# Editing a minibinder against a glycosyl transferase family 28 protein

The target was a glycosyl transferase family 28 C-terminal domain-containing protein from Pseudomonadota.

Target sequence: MHLFADISSHGLGHLAIAAPIINALAAAVPRLRLTLRSALPAAALRKRLAPAFSHLPQGSDFGFLMRDALALDLAASAAAYLRDHADWPRRVATEARSLRESGADLVLSSVSYLPLAGAAAAGIPAAAVCSLNWADLFAHYFRHQPWAASIHGEMLAAYRSASAFLRLTPAMPMNDLSNRVDIGVVTHPGQRRLLGFPDGRRNVLIALGGIAHRLPLEAWPHQSGLRWLVPAGWDCRHPDAVAAESCGLDFPDLLASVDAVLTKPGYGTFTEAAACATPVLYVRRDDWPEQDCLIAWLHAHGACREVPARALAEGGLEGELQALWSQPPPTPPATAGAAEAVAHLLALVR

Starting binder sequence: MSLDEIADLVFETLEEETRRIGYEGALRKVEAMSNEEFDELLAIVLNQPLPDGETYGERVRRDHPDLSDEEIRDRIKEKLLEYLKIMADSPGDY

Predicted starting complex, target first:
Amino acid sequence: MHLFADISSHGLGHLAIAAPIINALAAAVPRLRLTLRSALPAAALRKRLAPAFSHLPQGSDFGFLMRDALALDLAASAAAYLRDHADWPRRVATEARSLRESGADLVLSSVSYLPLAGAAAAGIPAAAVCSLNWADLFAHYFRHQPWAASIHGEMLAAYRSASAFLRLTPAMPMNDLSNRVDIGVVTHPGQRRLLGFPDGRRNVLIALGGIAHRLPLEAWPHQSGLRWLVPAGWDCRHPDAVAAESCGLDFPDLLASVDAVLTKPGYGTFTEAAACATPVLYVRRDDWPEQDCLIAWLHAHGACREVPARALAEGGLEGELQALWSQPPPTPPATAGAAEAVAHLLALVR
Amino acid sequence: MSLDEIADLVFETLEEETRRIGYEGALRKVEAMSNEEFDELLAIVLNQPLPDGETYGERVRRDHPDLSDEEIRDRIKEKLLEYLKIMADSPGDY
Repeated sequence: MHLFADISSHGLGHLAIAAPIINALAAAVPRLRLTLRSALPAAALRKRLAPAFSHLPQGSDFGFLMRDALALDLAASAAAYLRDHADWPRRVATEARSLRESGADLVLSSVSYLPLAGAAAAGIPAAAVCSLNWADLFAHYFRHQPWAASIHGEMLAAYRSASAFLRLTPAMPMNDLSNRVDIGVVTHPGQRRLLGFPDGRRNVLIALGGIAHRLPLEAWPHQSGLRWLVPAGWDCRHPDAVAAESCGLDFPDLLASVDAVLTKPGYGTFTEAAACATPVLYVRRDDWPEQDCLIAWLHAHGACREVPARALAEGGLEGELQALWSQPPPTPPATAGAAEAVAHLLALVR
Repeated sequence: MSLDEIADLVFETLEEETRRIGYEGALRKVEAMSNEEFDELLAIVLNQPLPDGETYGERVRRDHPDLSDEEIRDRIKEKLLEYLKIMADSPGDY
């Protein structure tokens, strides 16, 4: 069987979702041939993917263009959608030809809609998988623009043309996709490791989703019971701060090993933290529709507290951390979503 | 052998530096490299042998006979910068 997998490069979350599914499929299909299309570097893909693959390094989508690591560029995103949809039938026909020529038996997309429309035109079974889709996000930002209805309709038609949209737990509602199929949590939690610090401090990982958002920890109070694990690139000069990289752990294992994480809503981080019972302080993202379902789910399945963004300037987080650590330990959620996704994918090719 | 495959190998050689200074730090460092400095970085990859005894550099030149060494470098650097920017701009690990 030849799987053609398309992994969006809008963040690392799409790889974090797709990789457990692809790895489980490869375990179920020992001679699986994998073609992977992604603008992510192959080195990053190889860290997550167990099977060997042919890499196509040109992505098929952009999701939303970013001004910086935290802010959308809505004007640039609008221009890109207008370009991508200027001759949409031709783009679909080209994609269909490429998929037929690849010899793919199955298409999996997290979460570009172009390969779904191309697969349908080529007569190849296809599934999407995600906690969101670009059509719902497009509508959120652009529905009131006079040019938006035509493009939104083409995006929805592409998603609806898939054999199934595998809707994760948690996820946005996706009420416009009658082909949605609910699956469980898809996650790959790390293993708890000893961090090797001699002083008995509690370790708090700061993982705010990028390198560009340096916090002013130098203005934060000294907290003799805490250690802040921060990116080495911050060159932080706070007495309680240590470079996270000095722990020598990959992110999933580091997340499993800390006493709390300060982060923002992301499917991968929230599901991994819940699965390894790591307490979460989170700061809301600015106007990102997916976050509401992630936050509601985390309150039900993990230990968490919301922190206002302004608290990051002052760093008086000890009270929030004490409240967080006083919560009863949650029961980790069931994580059967990858196995369920594999069962659906295998049914499409039988 | 594609130039994108070479860019990925160069990206991989930067893994220790990236752990030390982050992807944005690596991006700024590569952006600031002179052609000579980048050629030294690129040589780490191009001088490595393939299983058949050819080096990566020999294979790339054989597969792209219409490109000068400067054009090969410039395309590899452009793709490496693209990879570093994607990783630097990604919201955290997820």

Every binding outcome here was computed from predicted structures, and neither the outcomes nor the structures were measured.

(1) The first candidate, E15K+D89G, came out behind the starting design in the prediction. Glu15, in the binder's first helix, had formed a salt bridge with target Lys47, whereas Lys15 found no steady partner. Binder position 89 only grazed the target before and after. Reversing the charge near a target lysine was a plausible cause, but the edits were not separated. The starting design remained the baseline.

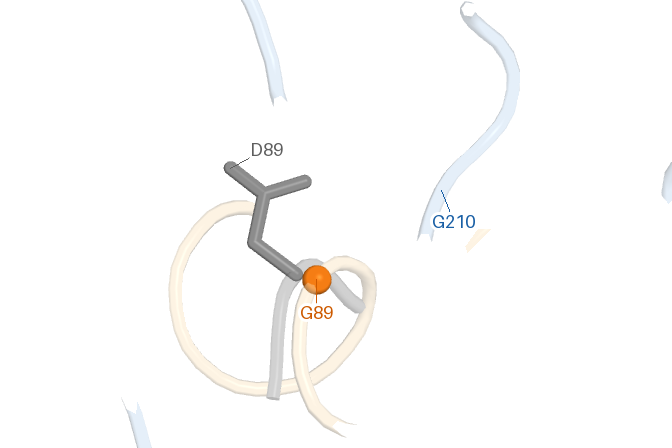
D89G near target Gly210, with the old binder laid onto the new pose and the old residue in gray, the new in orange and the target in blue. Dashes in these pictures mark polar contacts in a single prediction; a bond that most other predictions lack is treated as absent in the text.

(2) With D89N+P91E, the modelled interaction got stronger. Binder Asn89, in the fifth helix, brushed target Ala69 as the aspartate had. In the binder's terminal loop, Pro91 had rested against target Gly209, while Glu91 only skimmed Gly209 and Gly210. These contacts did not explain the gain. Both edits entered the baseline.

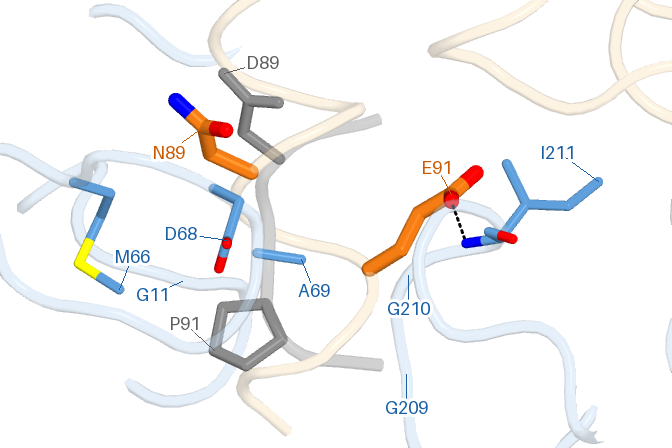
D89N+P91E, with target residues including Met66, Ala69, Gly209 and Gly210.

(3) F11Y improved predicted binding and was carried forward. Binder Tyr11 lay against target Pro41 and Ala43 just as phenylalanine had, so the added hydroxyl preserved the ring's fit to this nonpolar patch. Elsewhere, binder Lys79 gained packing against target Pro57, while the first helix lost contacts with target Ala42, Ala43 and Lys47. A small adjustment in how the helices sat may have supplied the benefit.

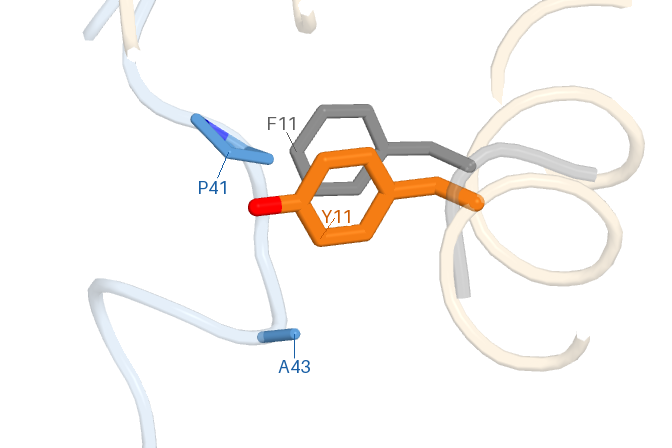
F11Y beside target Pro41 and Ala43.

(4) K79R, in the fifth helix, was predicted to destabilize the complex and was dropped. Like lysine, the arginine carried a positive charge, lay against target Pro57 and hydrogen-bonded to its backbone. Binder Tyr83 lost contact with target Leu40, although binder Glu24 gained contacts with target Gly210 and Ile211. The cost may therefore have arisen among the arginine's neighbors.

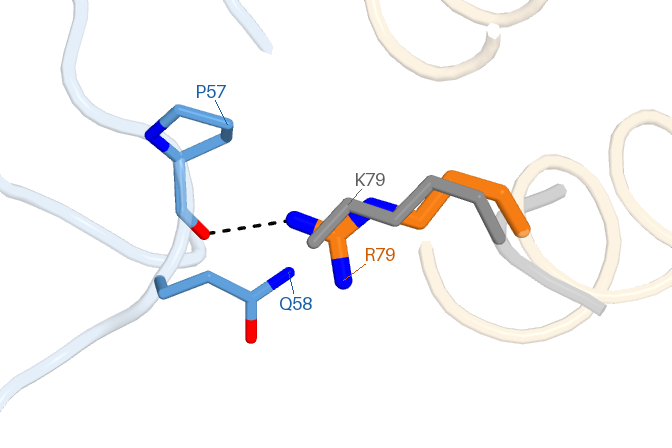
K79R beside target Pro57 and Gln58.

(5) For Y83M+I86F+Y94F, predicted binding was far weaker, and the binder could not be placed reliably. In the baseline, binder Tyr83 had covered target Leu40 and Pro41, and binder Ile86 had met target Ala39. The binder's terminal Tyr94 had nestled among target residues including Ala16, Phe251 and Thr269, hydrogen-bonding to Arg48 and Glu272. Phenylalanine lacks the hydroxyl for such bonds, which made Y94F a suspect, though any of the three edits could have contributed.

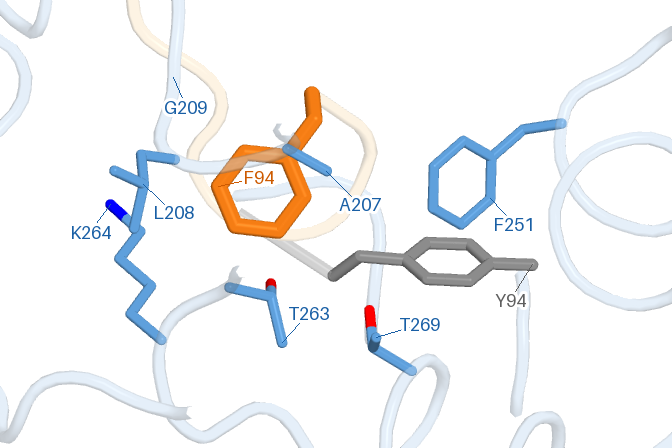
Y94F, with the variant laid onto the earlier pose, near target residues including Phe251, Lys264 and Thr269.

(6) M87W came out far behind in the prediction. Binder Met87, in the fifth helix, had fitted against target Leu12, Pro41 and Ala44; with tryptophan, no dependable arrangement of the complex emerged. This nonpolar site probably suited a slender, flexible side chain better than a rigid double ring.

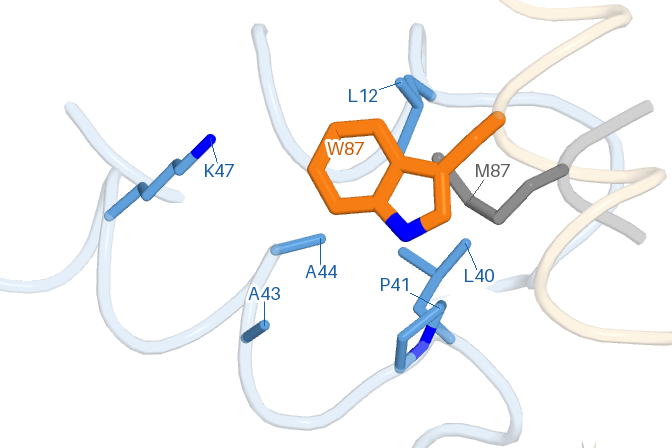
M87W among target residues including Leu12, Pro41 and Ala44.

(7) The modelled interaction got much weaker with I86Y. Binder Ile86 had rested on target Ala39, whereas tyrosine reached target Leu12, Leu40 and Pro41 and hydrogen-bonded to the backbone of Ser9 and Gly11. The binder shifted, its Asp4 leaving target Pro57 and its Tyr11 leaving target Pro41 and Ala43. The larger ring apparently won local contacts at the expense of the overall fit.

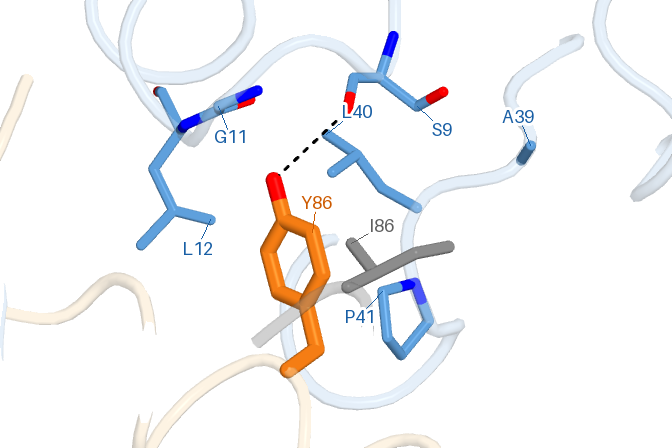
I86Y with target Ser9, Gly11, Leu12, Ala39, Leu40 and Pro41.

(8) R19L+K79R+Y83M came out ahead in the prediction and became the baseline. Binder position 19, in the first helix, still only grazed target Ala232 and Glu245. Binder Arg79 hydrogen-bonded to the backbone of target Ala39, where lysine had used Pro57, and binder Met83 kept target Pro41 while giving up Leu40. Because K79R alone had been unfavorable, its value seemed to depend on context: the slimmer residue at 83 may have let arginine reach a different partner.

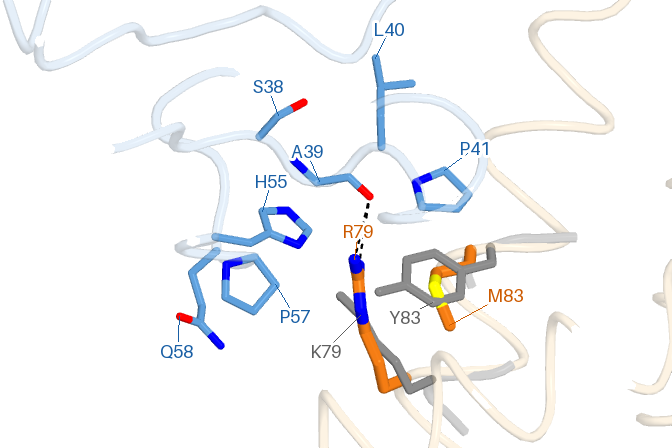
K79R+Y83M, with target residues including Ala39, Leu40, Pro41 and Pro57.

(9) D4E+L19R+M83Y greatly reduced predicted binding. Binder Glu4, in the first helix, kept the contact with target Pro57 and added a hydrogen bond to Gln58, while binder Arg19 had no steady partner. With binder Tyr83 back on target Pro41, the hydrogen bond from binder Arg79 returned from target Ala39 to Pro57. This supported a coupling between positions 79 and 83, although the other edits could have shared the cost.

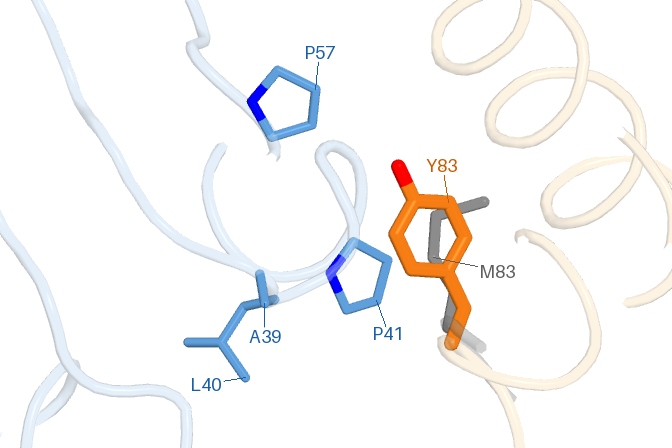
M83Y with target Ala39, Leu40, Pro41 and Pro57.

(10) Predicted binding was weaker for I86H+G92T. Binder His86 met target Ser9 and Ala39 as isoleucine had, and Thr92, in the binder's terminal loop, gained packing along target Ala207 to Gly209. However, binder Asn89 lost target Met66, and binder Asp93 lost its salt bridge to target Arg285. Either a more polar residue at 86 or a loop stiffened by losing glycine could have been responsible.

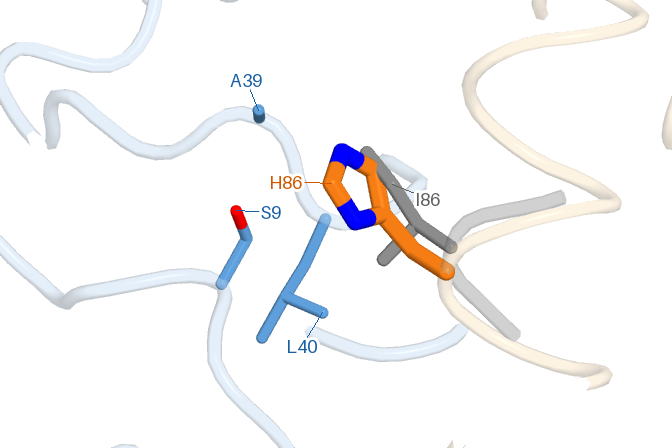
I86H beside target Ser9, Ala39 and Leu40.

(11) The candidate E24R+R79L fell behind the baseline in the prediction. Glu24, in the binder's second helix, had leaned on target Ile211, which arginine scarcely reached. Binder Leu79, having no side-chain hydrogen-bond donor, lost the bond to target Ala39, and binder Ile86 slipped off target Ser9. Each edit removed a contact, so neither could be singled out.

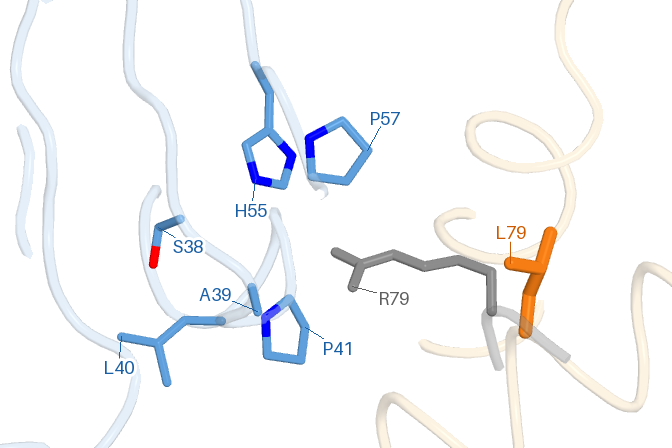
R79L, with target residues including Ala39 and Pro57.

(12) Y11T+S90A+Y94F was predicted to destabilize the complex severely. Binder Thr11 lost the ring's contacts with target Pro41 and Ala43, and binder position 90 moved from target Gly11 to Leu12 as the pose changed. Binder Phe94 lacked the hydrogen bonds to target Arg48 and Glu272 and settled against Leu205, Pro231, Ala244 and Phe251. That relocation suggested that the hydroxyl had helped anchor the tail, though its effect was not isolated.

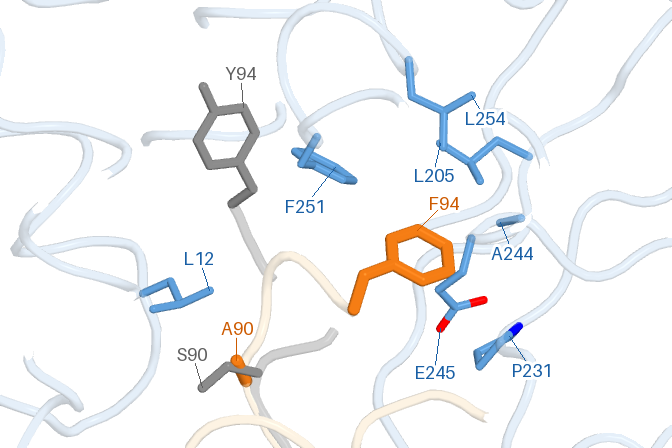
S90A+Y94F, with the old binder laid onto the new pose, near target residues including Leu12, Leu205, Pro231 and Phe251.

(13) M87W, tried on the newer baseline, again made predicted binding far weaker. This time tryptophan touched the same target residues as methionine: Leu12, Pro41 and Ala44. Yet binder Tyr11 lost target Pro41, and binder Tyr94 lost target Ala16. Accommodating the extra bulk appeared to loosen other parts of the interface.

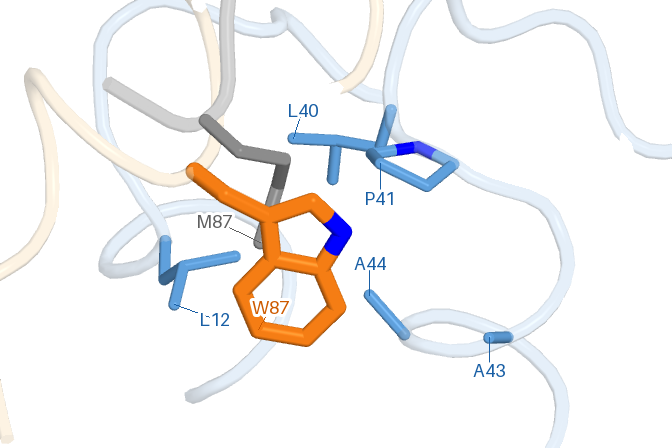
M87W with target Leu12, Leu40, Pro41, Ala43 and Ala44.

(14) With E24Q+R79G+M87L, the modelled interaction got much weaker, and the binder's placement was too uncertain to interpret. The replaced residues had engaged target Ile211, the Ala39 backbone and the patch around Leu12, respectively. Glycine removes the hydrogen-bonding side chain and tends to weaken helices, while leucine branches where methionine does not, but the cause remained unresolved.

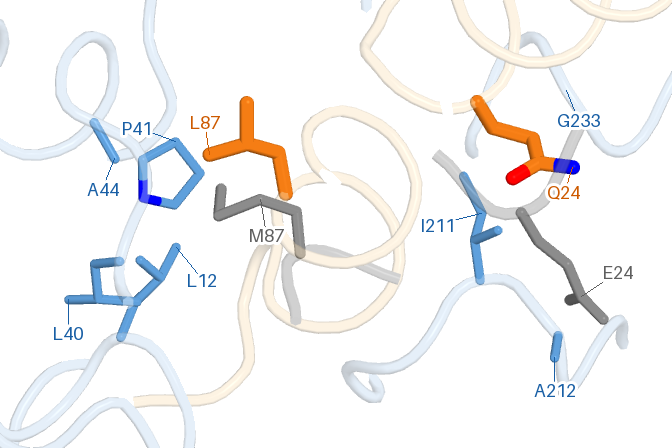
E24Q+M87L, with target residues including Leu12, Pro41, Ala44 and Ile211.

(15) I86H+M87V came out far behind in the prediction. Binder His86 added hydrogen bonds to target Ser9 and packing against Leu40, but the shorter binder Val87 kept only target Pro41, losing Leu12 and Ala44. Binder Asn89, Glu91 and Asp93 also shed contacts. The new polar bonds seemingly could not offset the lost packing.

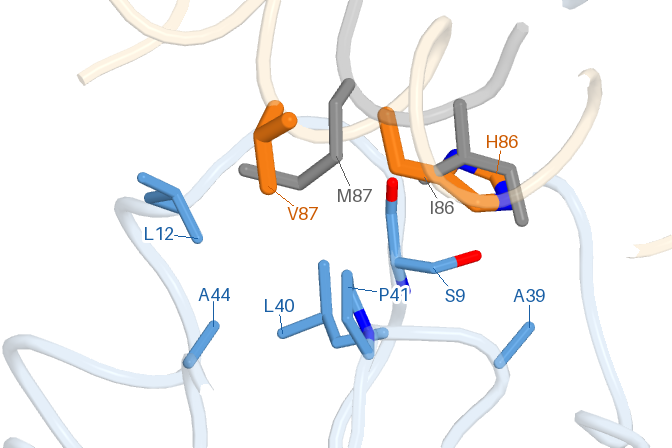
I86H+M87V, with target residues including Ser9, Leu12, Pro41 and Ala44.

(16) L19K left predicted binding essentially unchanged, and the baseline kept leucine. Either side chain merely brushed target Ala232 and Glu245. The binder's tail gained backbone hydrogen bonds with target Gly209 and Thr269, while contacts with target Met66 and Gly11 lapsed. Position 19 appeared too peripheral for this exchange to matter.

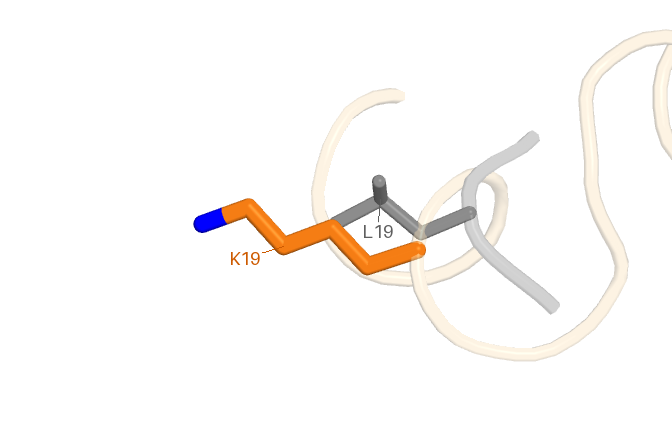
L19K, with no target residue close enough to be drawn.

The best design was candidate 8, which carried F11Y+R19L+K79R+Y83M+D89N+P91E relative to the start. Its predicted binding was far stronger than the starting design's, and its interface was modelled with confidence.

Final binder sequence: MSLDEIADLVYETLEEETLRIGYEGALRKVEAMSNEEFDELLAIVLNQPLPDGETYGERVRRDHPDLSDEEIRDRIKERLLEMLKIMANSEGDY

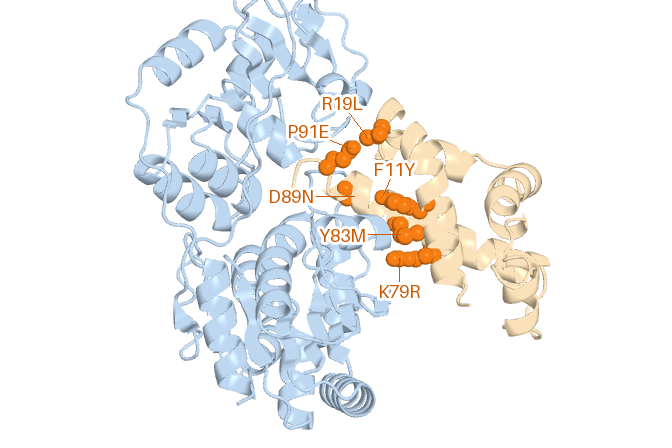
The final complex, with the target in pale blue, the binder in pale orange and the side chains that differ from the start as orange spheres.

The predictions favored a binder that covered the nonpolar surface around target Pro41 with tyrosine at 11, methionine at 87 and compact isoleucine at 86. They favored binder Arg79, bonded to the target Ala39 backbone, when Met83 accompanied it. In and near the tail, they preferred binder Asn89 and Glu91 as a pair, and appeared to need Tyr94 for both packing and hydrogen bonds to target Arg48 and Glu272. Binder Asp4, Glu12 and Glu24 supplied further contacts with target Pro57, Arg46 and Ile211, respectively, while position 19 accepted leucine or lysine. The clearest things to avoid were tyrosine at 86 and tryptophan at 87. On the less direct evidence of combined edits, the predictions also disfavored histidine at 86, branched residues at 87, and loss of the ring at 11, the hydrogen-bond donor at 79 or the hydroxyl at 94.